# Mutating an antibody Fv against a bacterial nucleotidyl transferase domain protein

The antibody covers a patch of helix, loop and strand on a bacterial polymerase nucleotidyl transferase domain-containing protein. This surface mixes arginines and glutamates with hydrophobic side chains. All structures and binding outcomes here are computational predictions, not measurements.

Target sequence: MNQSVAAKKELSSLTSSEREAVQEFARVLRERFGRMVREIILFGSRARGQGDRESDIDILIVMTNLSWEIKRTISELAAVENMKHGVLISTVRYNSATWENPVIKASPFGTAVREQGIWL

Starting Fv: VH: QVQLVQSGAEVKKPGASVKVSCKASGYTFTFDFINWMRQAPGQGLEWMGWIHTEFGVTTYADKFQGRVTFTLDTSISTAYMELSRLRSDDTAVYYCAREKFDPDIRTLLLIWGQGTLVTVSS VL: DVVMTQSPLSLPVTLGQPASISCRSSQSLRPNSWWSKLHWYLQKPGQSPQLLIYEISNRASGVPDRFSGSGSGTDFTLKISRVEAEDVGVYYCMQDEPDLITFGQGTKLEIK

Modelled complex:
């Protein structure tokens, strides 16, 4: 077990509309893709509690498999939430092999997400 | 009534391949996973992997990687498992099981097929 | 590798008496993982496995209330308050994760 359990953080840097959009996005991803969704992680300034209303809401989605169609579907689902709630969800997608690669794990991005991210 | 009906028993020689079918009825064959398990005589259950019925995406348990292939024919609501380079220790009952997603329950192997005995002997 | 260890592996029980089956995981269920769940299946003689308890403690449809499940972390328990003849079979715990499903070795319940 090399993954530390991220401290459960409240989504305090998000407005109530933004929280609703993020939580609905996570639910819709799991409904559409089931167990293919390994992790859904809020990261970036919003996860650090420092973002403002003009910052993107950055979400990392770790999938057991990725294809062009799956990436497109994820983007379409985010776009629906953005339109519905008037928010700026931005997605980053990795397959689980890439996310667990030692080079990626040790990268500034990999360590920052693991240290500061909020699991959804 | 939701059902998974598997193909009949097979006898194979070492080195051959076997393809087991799993036909679904009583539900919409989409947004599901079909899982495959096996059970050697007198032994416990062993998970082999899954296939997503919409995207055709698969995950294989490490033990079977390189020897097993899952496929679909969605026009007849049927999933297939093919195991190649058979050995005598592949003798087992092979099961398919429907994994239904429920928003209140993450995953659930609710419906299992009746099992298919594959015997590998020289 | 995740290993699910059941105890006992053989469980002879007198009709009408309680039975208890333990299941231990080599790794804790991931607290942040939406998918990490523990289920119990019963395989009656000559039949396919059937879901008995899902998500630790919820009885599947048609399962009598004499069956109950509990536990957390790495330790889980299935209890039968009064064993009946129809309860004979092999009981499996199953750990369910996004890219891995692991079964325990099974516990064979027999009437003595």
């Amino acid at each position: 077990m090399n993954q530390s359990v991220a401290a459960k953080k409240e989504l305090s840097s998000l407005t109530s509309s933004e929280r609703e959009a993020v939580q609905e996005f996570a639910r819709v991803l799991r409904e559409r893709f089931g167990r293919m969704v390994r992790e859904i992680i809020l990261f970036g300034s919003r996860a650090r509690g420092q973002g403002d209303r003009e910052s993107d809401i950055d979400i990392l989605i770790v999938m057991t498999n990725l294809s062009w169609e799956i990436k497109r579907t994820i983007s379409e689902l985010a776009a629906v939430e953005n339109m519905k709630h008037g928010v700026l969800i931005s997605t980053v997608r990795y397959n689980s092999a890439t996310w667990e690669n030692p080079v990626i794990k040790a990268s500034p991005f990999g360590t920052a997400v693991r240290e500061q991210g909020i699991w959804l | 009534q939701v059902q998974l009906v598997q193909s009949g028993a097979e006898v194979k020689k070492p080195g051959a391949s076997v393809k087991v079918s799993c036909k679904a009825s009583g539900y919409t064959f989409t947004f599901d996973f079909i899982n495959w398990m096996r059970q050697a005589p007198g032994q416990g259950l062993e998970w082999m992997g899954w296939i997503h019925t919409e995207f055709g995406v698969t995950t294989y348990a490490d033990k079977f990687q390189g020897r097993v292939t899952f496929t679909l024919d969605t026009s007849i609501s049927t999933a297939y498992m093919e195991l190649s380079r058979l050995r005598s220790d592949d003798t087992a009952v092979y099961y398919c099981a429907r994994e239904k997603f429920d928003p209140d329950i993450r995953t659930l192997l609710l419906i299992w097929g009746q099992g298919t005995l594959v015997t590998v002997s020289s | 590798d995740v290993v699910m260890t059941q105890s006992p592996l053989s469980l002879p029980v007198t009709l009408g008496q309680p039975a208890s089956i333990s299941c231990r995981s080599s790794q804790s269920l991931r607290p942040n993982s939406w998918w990490s769940k523990l289920h119990w299946y019963l395989q009656k003689p000559g039949q396919s496995p059937q879901l008995l308890i899902y998500e630790i403690s919820n009885r599947a449809s048609g399962v009598p209330d004499r069956f109950s499940g509990s536990g957390s972390g790495t330790d889980f328990t299935l209890k039968i308050s009064r064993v009946e003849a129809e309860d004979v079979g092999v009981y499996y715990c199953m750990q369910d994760e996004p890219d891995l499903i692991t079964f325990g070795q099974g516990t064979k319940l027999e009437i003595k």

HC and LC mark the antibody's heavy and light chains, each numbered sequentially. At the start, target R35 is surrounded by HC F33, W50 and E99 and LC W35, D96, E97, P98 and I101. Each mutant is compared with the reference, meaning the best design so far, which is initially the starting Fv.

## HC E99R

HC E99R is predicted to be very harmful. The original glutamate in CDR-H3 lies against target R35 and forms a salt bridge with it, while the mutant has no reliable modelled pose. Arginine probably turns that attraction into repulsion.

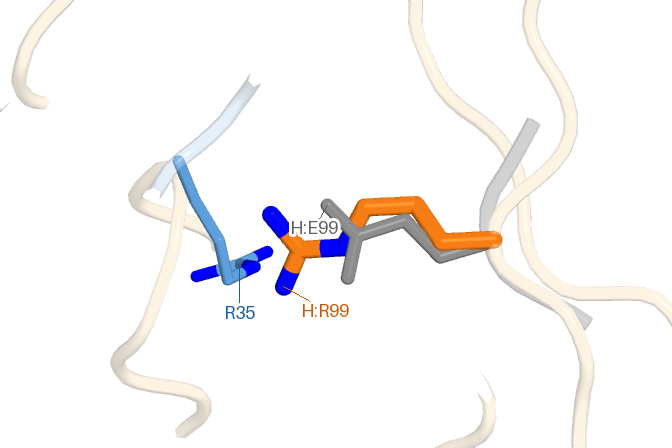
HC E99R near target R35, with the mutant overlaid on the reference pose, the old side chain in gray, the new one in orange and the target in blue. These views use one predicted model apiece and draw its polar contacts as dashes; the discussion ignores those that don't recur across predictions.

## HC E99Y

With HC E99Y, predicted binding is greatly reduced, and the antibody cannot be placed with confidence. Tyrosine can stack against arginine in principle, but it cannot replace the salt bridge to target R35. Losing the negative charge may be enough to explain this.

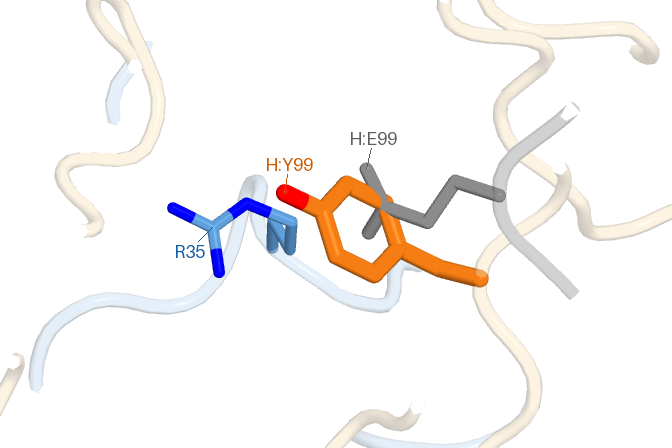
HC E99Y beside target R35.

## HC E99W + LC I101E

The pair HC E99W + LC I101E leaves predicted binding about unchanged and is not carried forward. HC W99 still rests against target R35 but has no salt bridge. Meanwhile LC position 101, in CDR-L3, goes from a packing contact to a salt bridge with that same arginine. The likely reading is that one chain can supply the charge the other gives up, although neither mutation is tested alone.

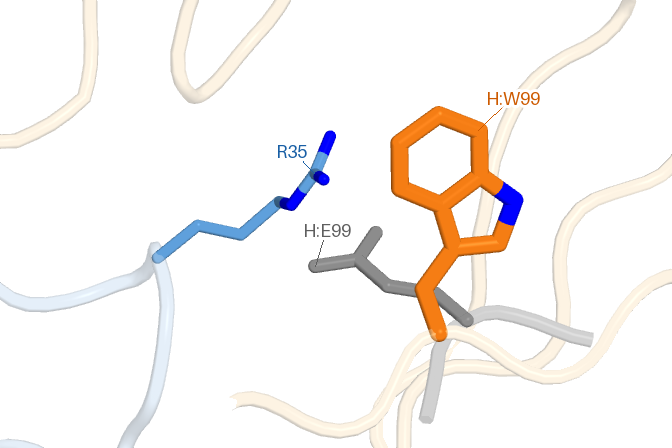
HC E99W beside target R35.

## HC F33Y + HC F101Y

Adding two hydroxyls through HC F33Y + HC F101Y is predicted to be harmless, with no gain to displace the reference. In CDR-H1, HC Y33 keeps the contacts with target R35 and M36 but loses those with F33 and G34. In CDR-H3, HC Y101 covers target R30 and E31 as phenylalanine does. LC W35 also picks up target R38, so the small shifts may offset one another.

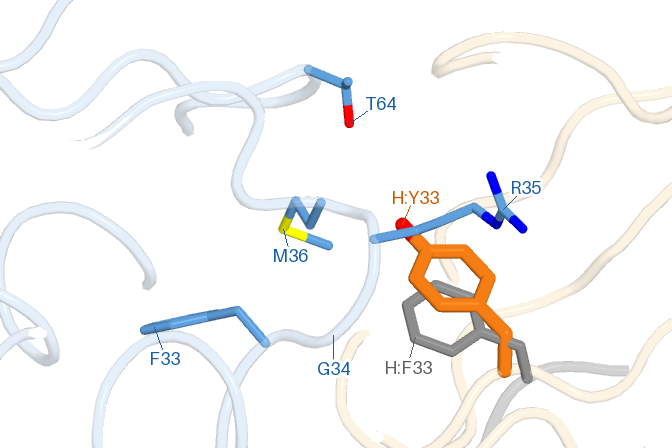
HC F33Y with target F33, G34, R35, M36 and T64.

## LC D96W + LC I101K

The modelled interaction gets weaker with LC D96W + LC I101K. In the reference, LC D96 makes a salt bridge to target R35 and LC I101 sits against it. The mutant gives no dependable pose. Removing an acid and adding a lysine beside an arginine both look unfavorable, but their effects cannot be separated.

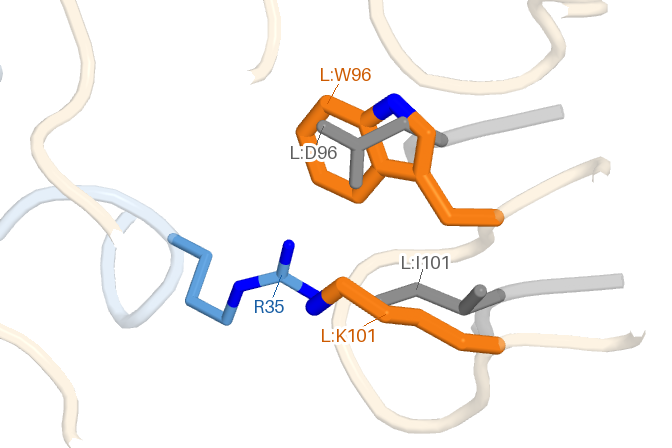
LC D96W + LC I101K around target R35.

## HC W50K

HC W50K is predicted to destabilize the complex severely. The CDR-H2 tryptophan offers target R35 a broad aromatic surface, and with lysine no trustworthy binding geometry emerges. Plausibly the mutation both removes packing and brings a repelling charge close to the arginine.

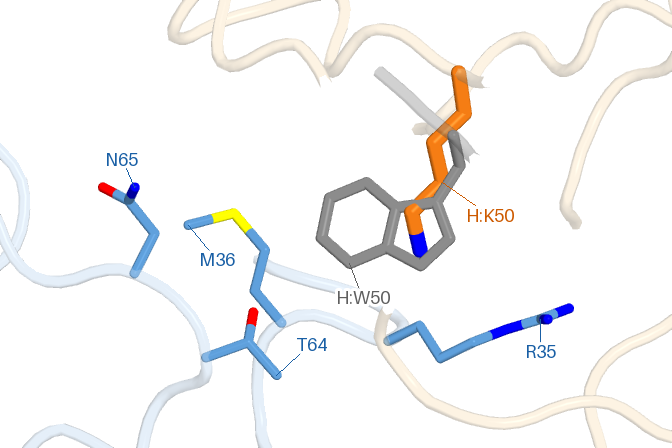
HC W50K with target R35, M36, T64 and N65.

## HC W50Y + HC F101I

Predicted binding is essentially the same for HC W50Y + HC F101I, so the reference stays. HC Y50 preserves the contact with target R35, suggesting that a smaller aromatic ring can serve here. HC I101 meets target G34, whereas phenylalanine covers R30 and E31. That position appears to accept another hydrophobic shape, at least in this pairing.

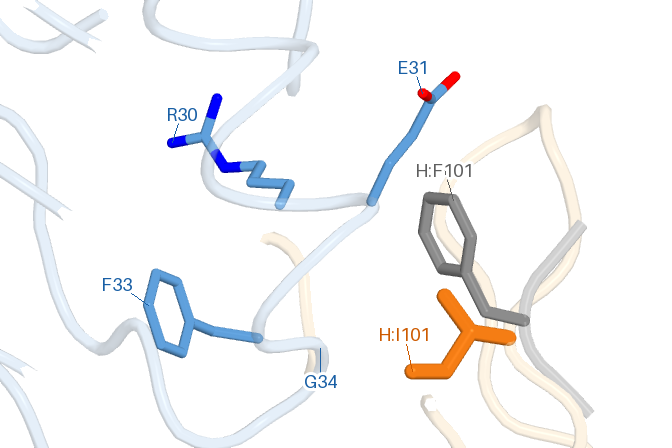
HC F101I with target R30, E31, F33 and G34.

## LC E97V

LC E97V is predicted to be neutral and is not kept. This CDR-L3 residue hydrogen bonds to target R35 through its backbone, and valine does so too. That probably explains why this acid is dispensable: the contact does not use its side chain. A close approach between LC R30 and target R38, both positive, also disappears without evident benefit.

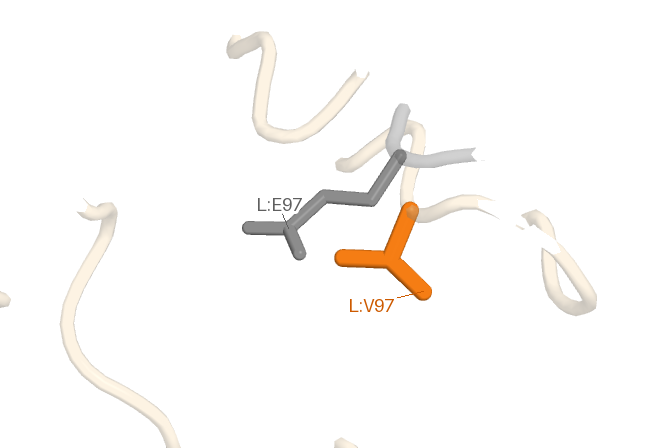
LC E97V, with no target residue near enough to be shown.

## LC R30W

With LC R30W in CDR-L1, the modelled interaction is about as strong as before, and the starting Fv remains the reference. Tryptophan removes the positive charge near target R38 but only grazes target N2. The apparent repulsion seems to cost little, and the new ring finds little to hold.

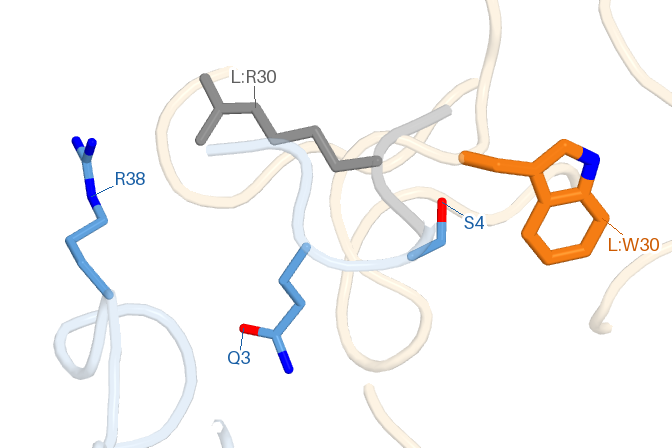
LC R30W with target Q3, S4 and R38.

## HC T59D + LC N32R

HC T59D + LC N32R is predicted to stabilize the complex, and both mutations enter the reference. In CDR-L1, LC R32 retains the asparagine's contact with target W119 and adds a salt bridge to target E39. Nearby, LC D99 gains packing against target R38, while LC R30 is no longer close to that arginine.

HC position 59, in CDR-H2, has no persistent target contact as either threonine or aspartate. The contacts therefore point toward the new arginine, but without the single mutants the gain belongs to the pair.

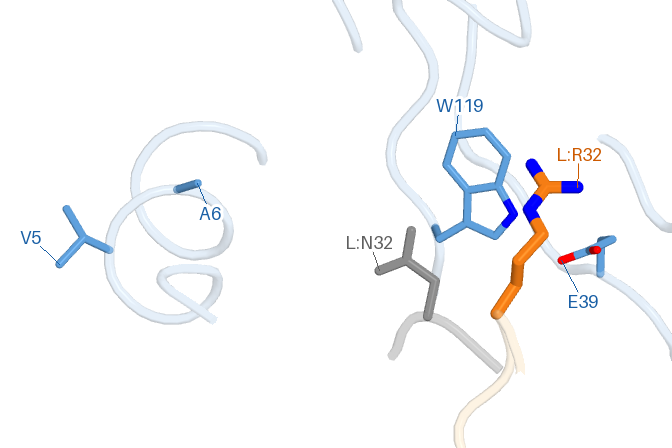
LC N32R with target V5, A6, E39 and W119.

## LC R32F

Predicted binding falls sharply when the new reference receives LC R32F. Phenylalanine keeps neither the salt bridge to target E39 nor the contact with target W119, and the packing of LC D99 against target R38 goes too. HC D59 is still present, so arginine matters in this background, probably because its reach and charge suit an acid next to an aromatic ring.

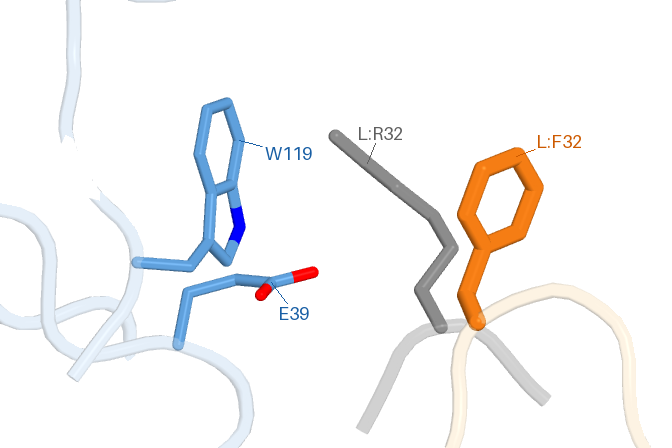
LC R32F with target E39 and W119.

## HC E99V

HC E99V is predicted to be strongly destabilizing, leaving no convincing pose. Valine is short and uncharged, so it cannot reproduce the glutamate's salt bridge to target R35. As with arginine and tyrosine here, no replacement acid is supplied, which may be why all three fare so differently from HC E99W + LC I101E.

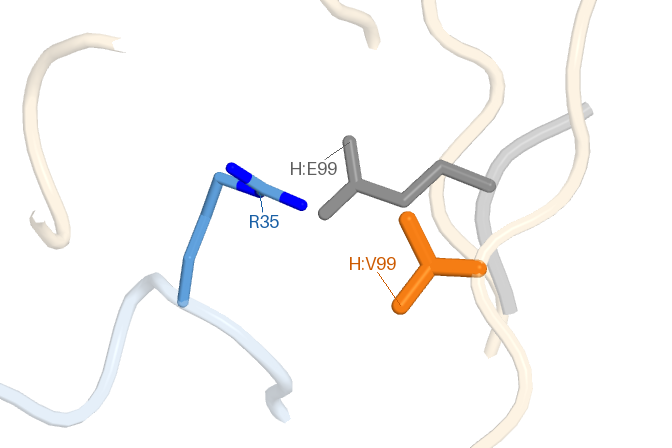
HC E99V beside target R35.

## HC T107K

HC T107K weakens the modelled interaction. The CDR-H3 threonine only brushes target R35, and lysine makes no lasting target contact. LC D99 also loses its packing against target R38. These contacts explain little, though extra positive charge near the acids that hold target R35 could be unfavorable.

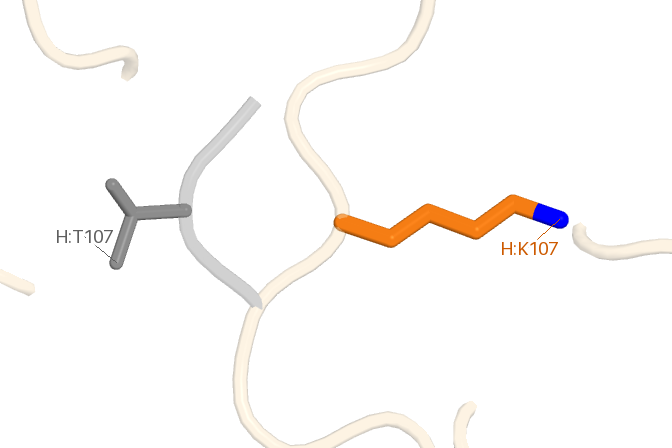
HC T107K, with the reference antibody overlaid on the mutant's pose and no target residue near enough to be shown.

## LC W34F

LC W34F is predicted to be helpful and joins the reference. The smaller CDR-L1 ring still lies against target R30. Its neighbor LC W35 now reaches that arginine as well and hydrogen bonds to the backbone of target V37. HC W50 gains contact with target M36, while LC D99 gives up its packing against target R38. Trimming the ring may let the surrounding residues settle more closely onto the target.

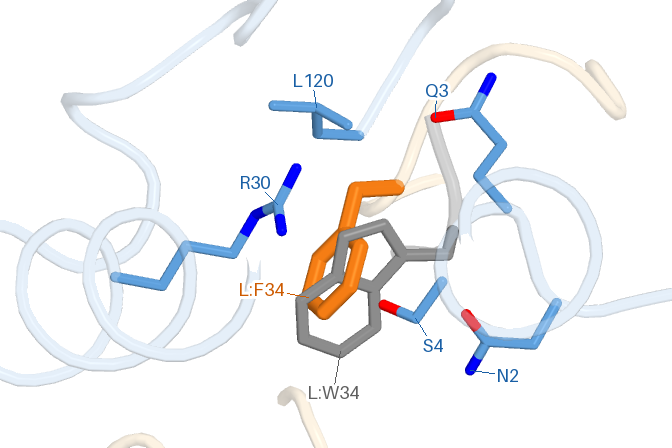
LC W34F with target N2, Q3, S4, R30 and L120.

## HC F33I

Predicted binding is improved by HC F33I, which is carried forward. Phenylalanine sits against target F33, G34, R35 and M36, whereas isoleucine only skims the first three. The gains appear elsewhere, as HC F55 reaches target M36 and HC F101 reaches target R27. Since the mutant containing tyrosine here shows no benefit, reduced bulk may be what lets the adjacent loops fit better.

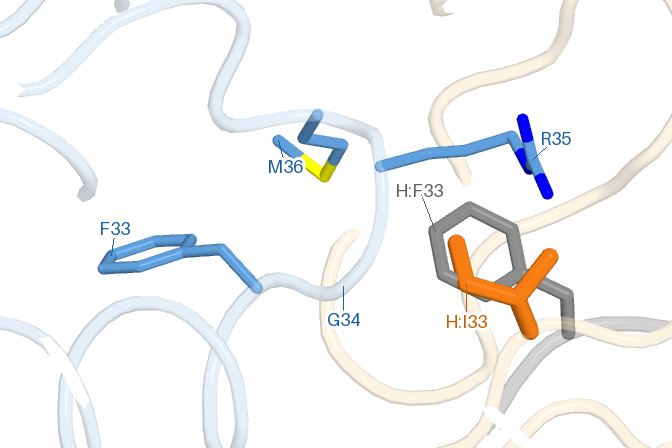
HC F33I with target F33, G34, R35 and M36.

## HC W50T

HC W50T is predicted to be harmful, so tryptophan stays. Its packing against target R35 and M36 shrinks to a glancing contact between threonine and R35. HC F55 also loses target M36, and closer contact between HC I33 and target G34 does not compensate. Together with the lysine and tyrosine mutants, this suggests that the position needs an aromatic face.

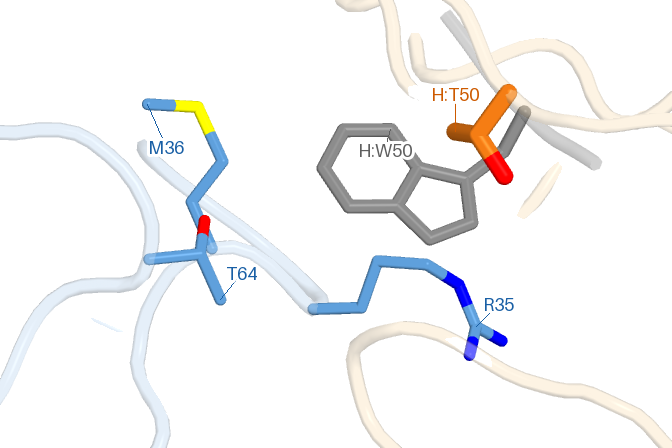
HC W50T with target R35, M36 and T64.

## The resulting design

The best design overall carries HC F33I + HC T59D + LC N32R + LC W34F. Its predicted binding is much better than that of the starting Fv, and its interface is modelled with confidence.

Final Fv: VH: QVQLVQSGAEVKKPGASVKVSCKASGYTFTFDIINWMRQAPGQGLEWMGWIHTEFGVTDYADKFQGRVTFTLDTSISTAYMELSRLRSDDTAVYYCAREKFDPDIRTLLLIWGQGTLVTVSS VL: DVVMTQSPLSLPVTLGQPASISCRSSQSLRPRSFWSKLHWYLQKPGQSPQLLIYEISNRASGVPDRFSGSGSGTDFTLKISRVEAEDVGVYYCMQDEPDLITFGQGTKLEIK

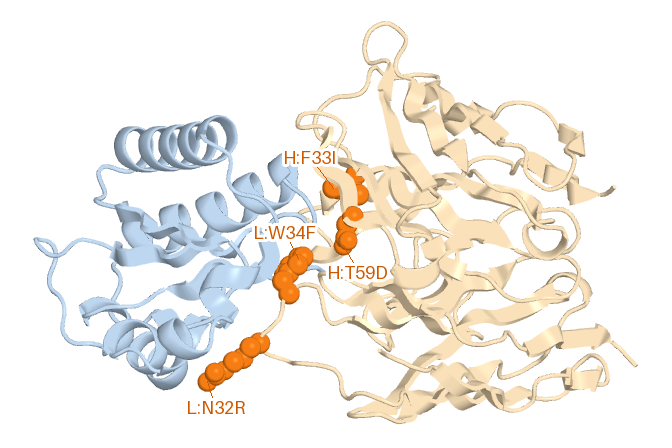
The final complex, with the target in pale blue, the antibody in pale orange and the side chains that differ from the start as orange spheres.

## What this target wants from a binder

Above all, the predictions favor an acidic and aromatic pocket around target R35. HC E99 and LC D96 supply the salt bridges, HC W50, LC W35 and LC I101 supply packing, and LC position 97 contributes its backbone. Tyrosine at HC 50 and moving an acid from HC 99 to LC 101 both look tolerable, though each is seen only in a double mutant.

Around that pocket, HC H52, F55 and V57 cover target M36, HC E54 pairs with target R32, and HC F101 lies along target R27, R30 and E31. The models prefer moderately sized hydrophobic residues at two sites: isoleucine at HC 33 and phenylalanine at LC 34. They also favor arginine at LC 32, against target W119. Its polar partner varies, from target E39 when it is introduced to the backbone of target R114 in the final design.

The changes to avoid, by these predictions, are adding positive charge near target R35, removing one of its salt bridges without a replacement, and giving up either the aromatic ring at HC 50 or the arginine at LC 32.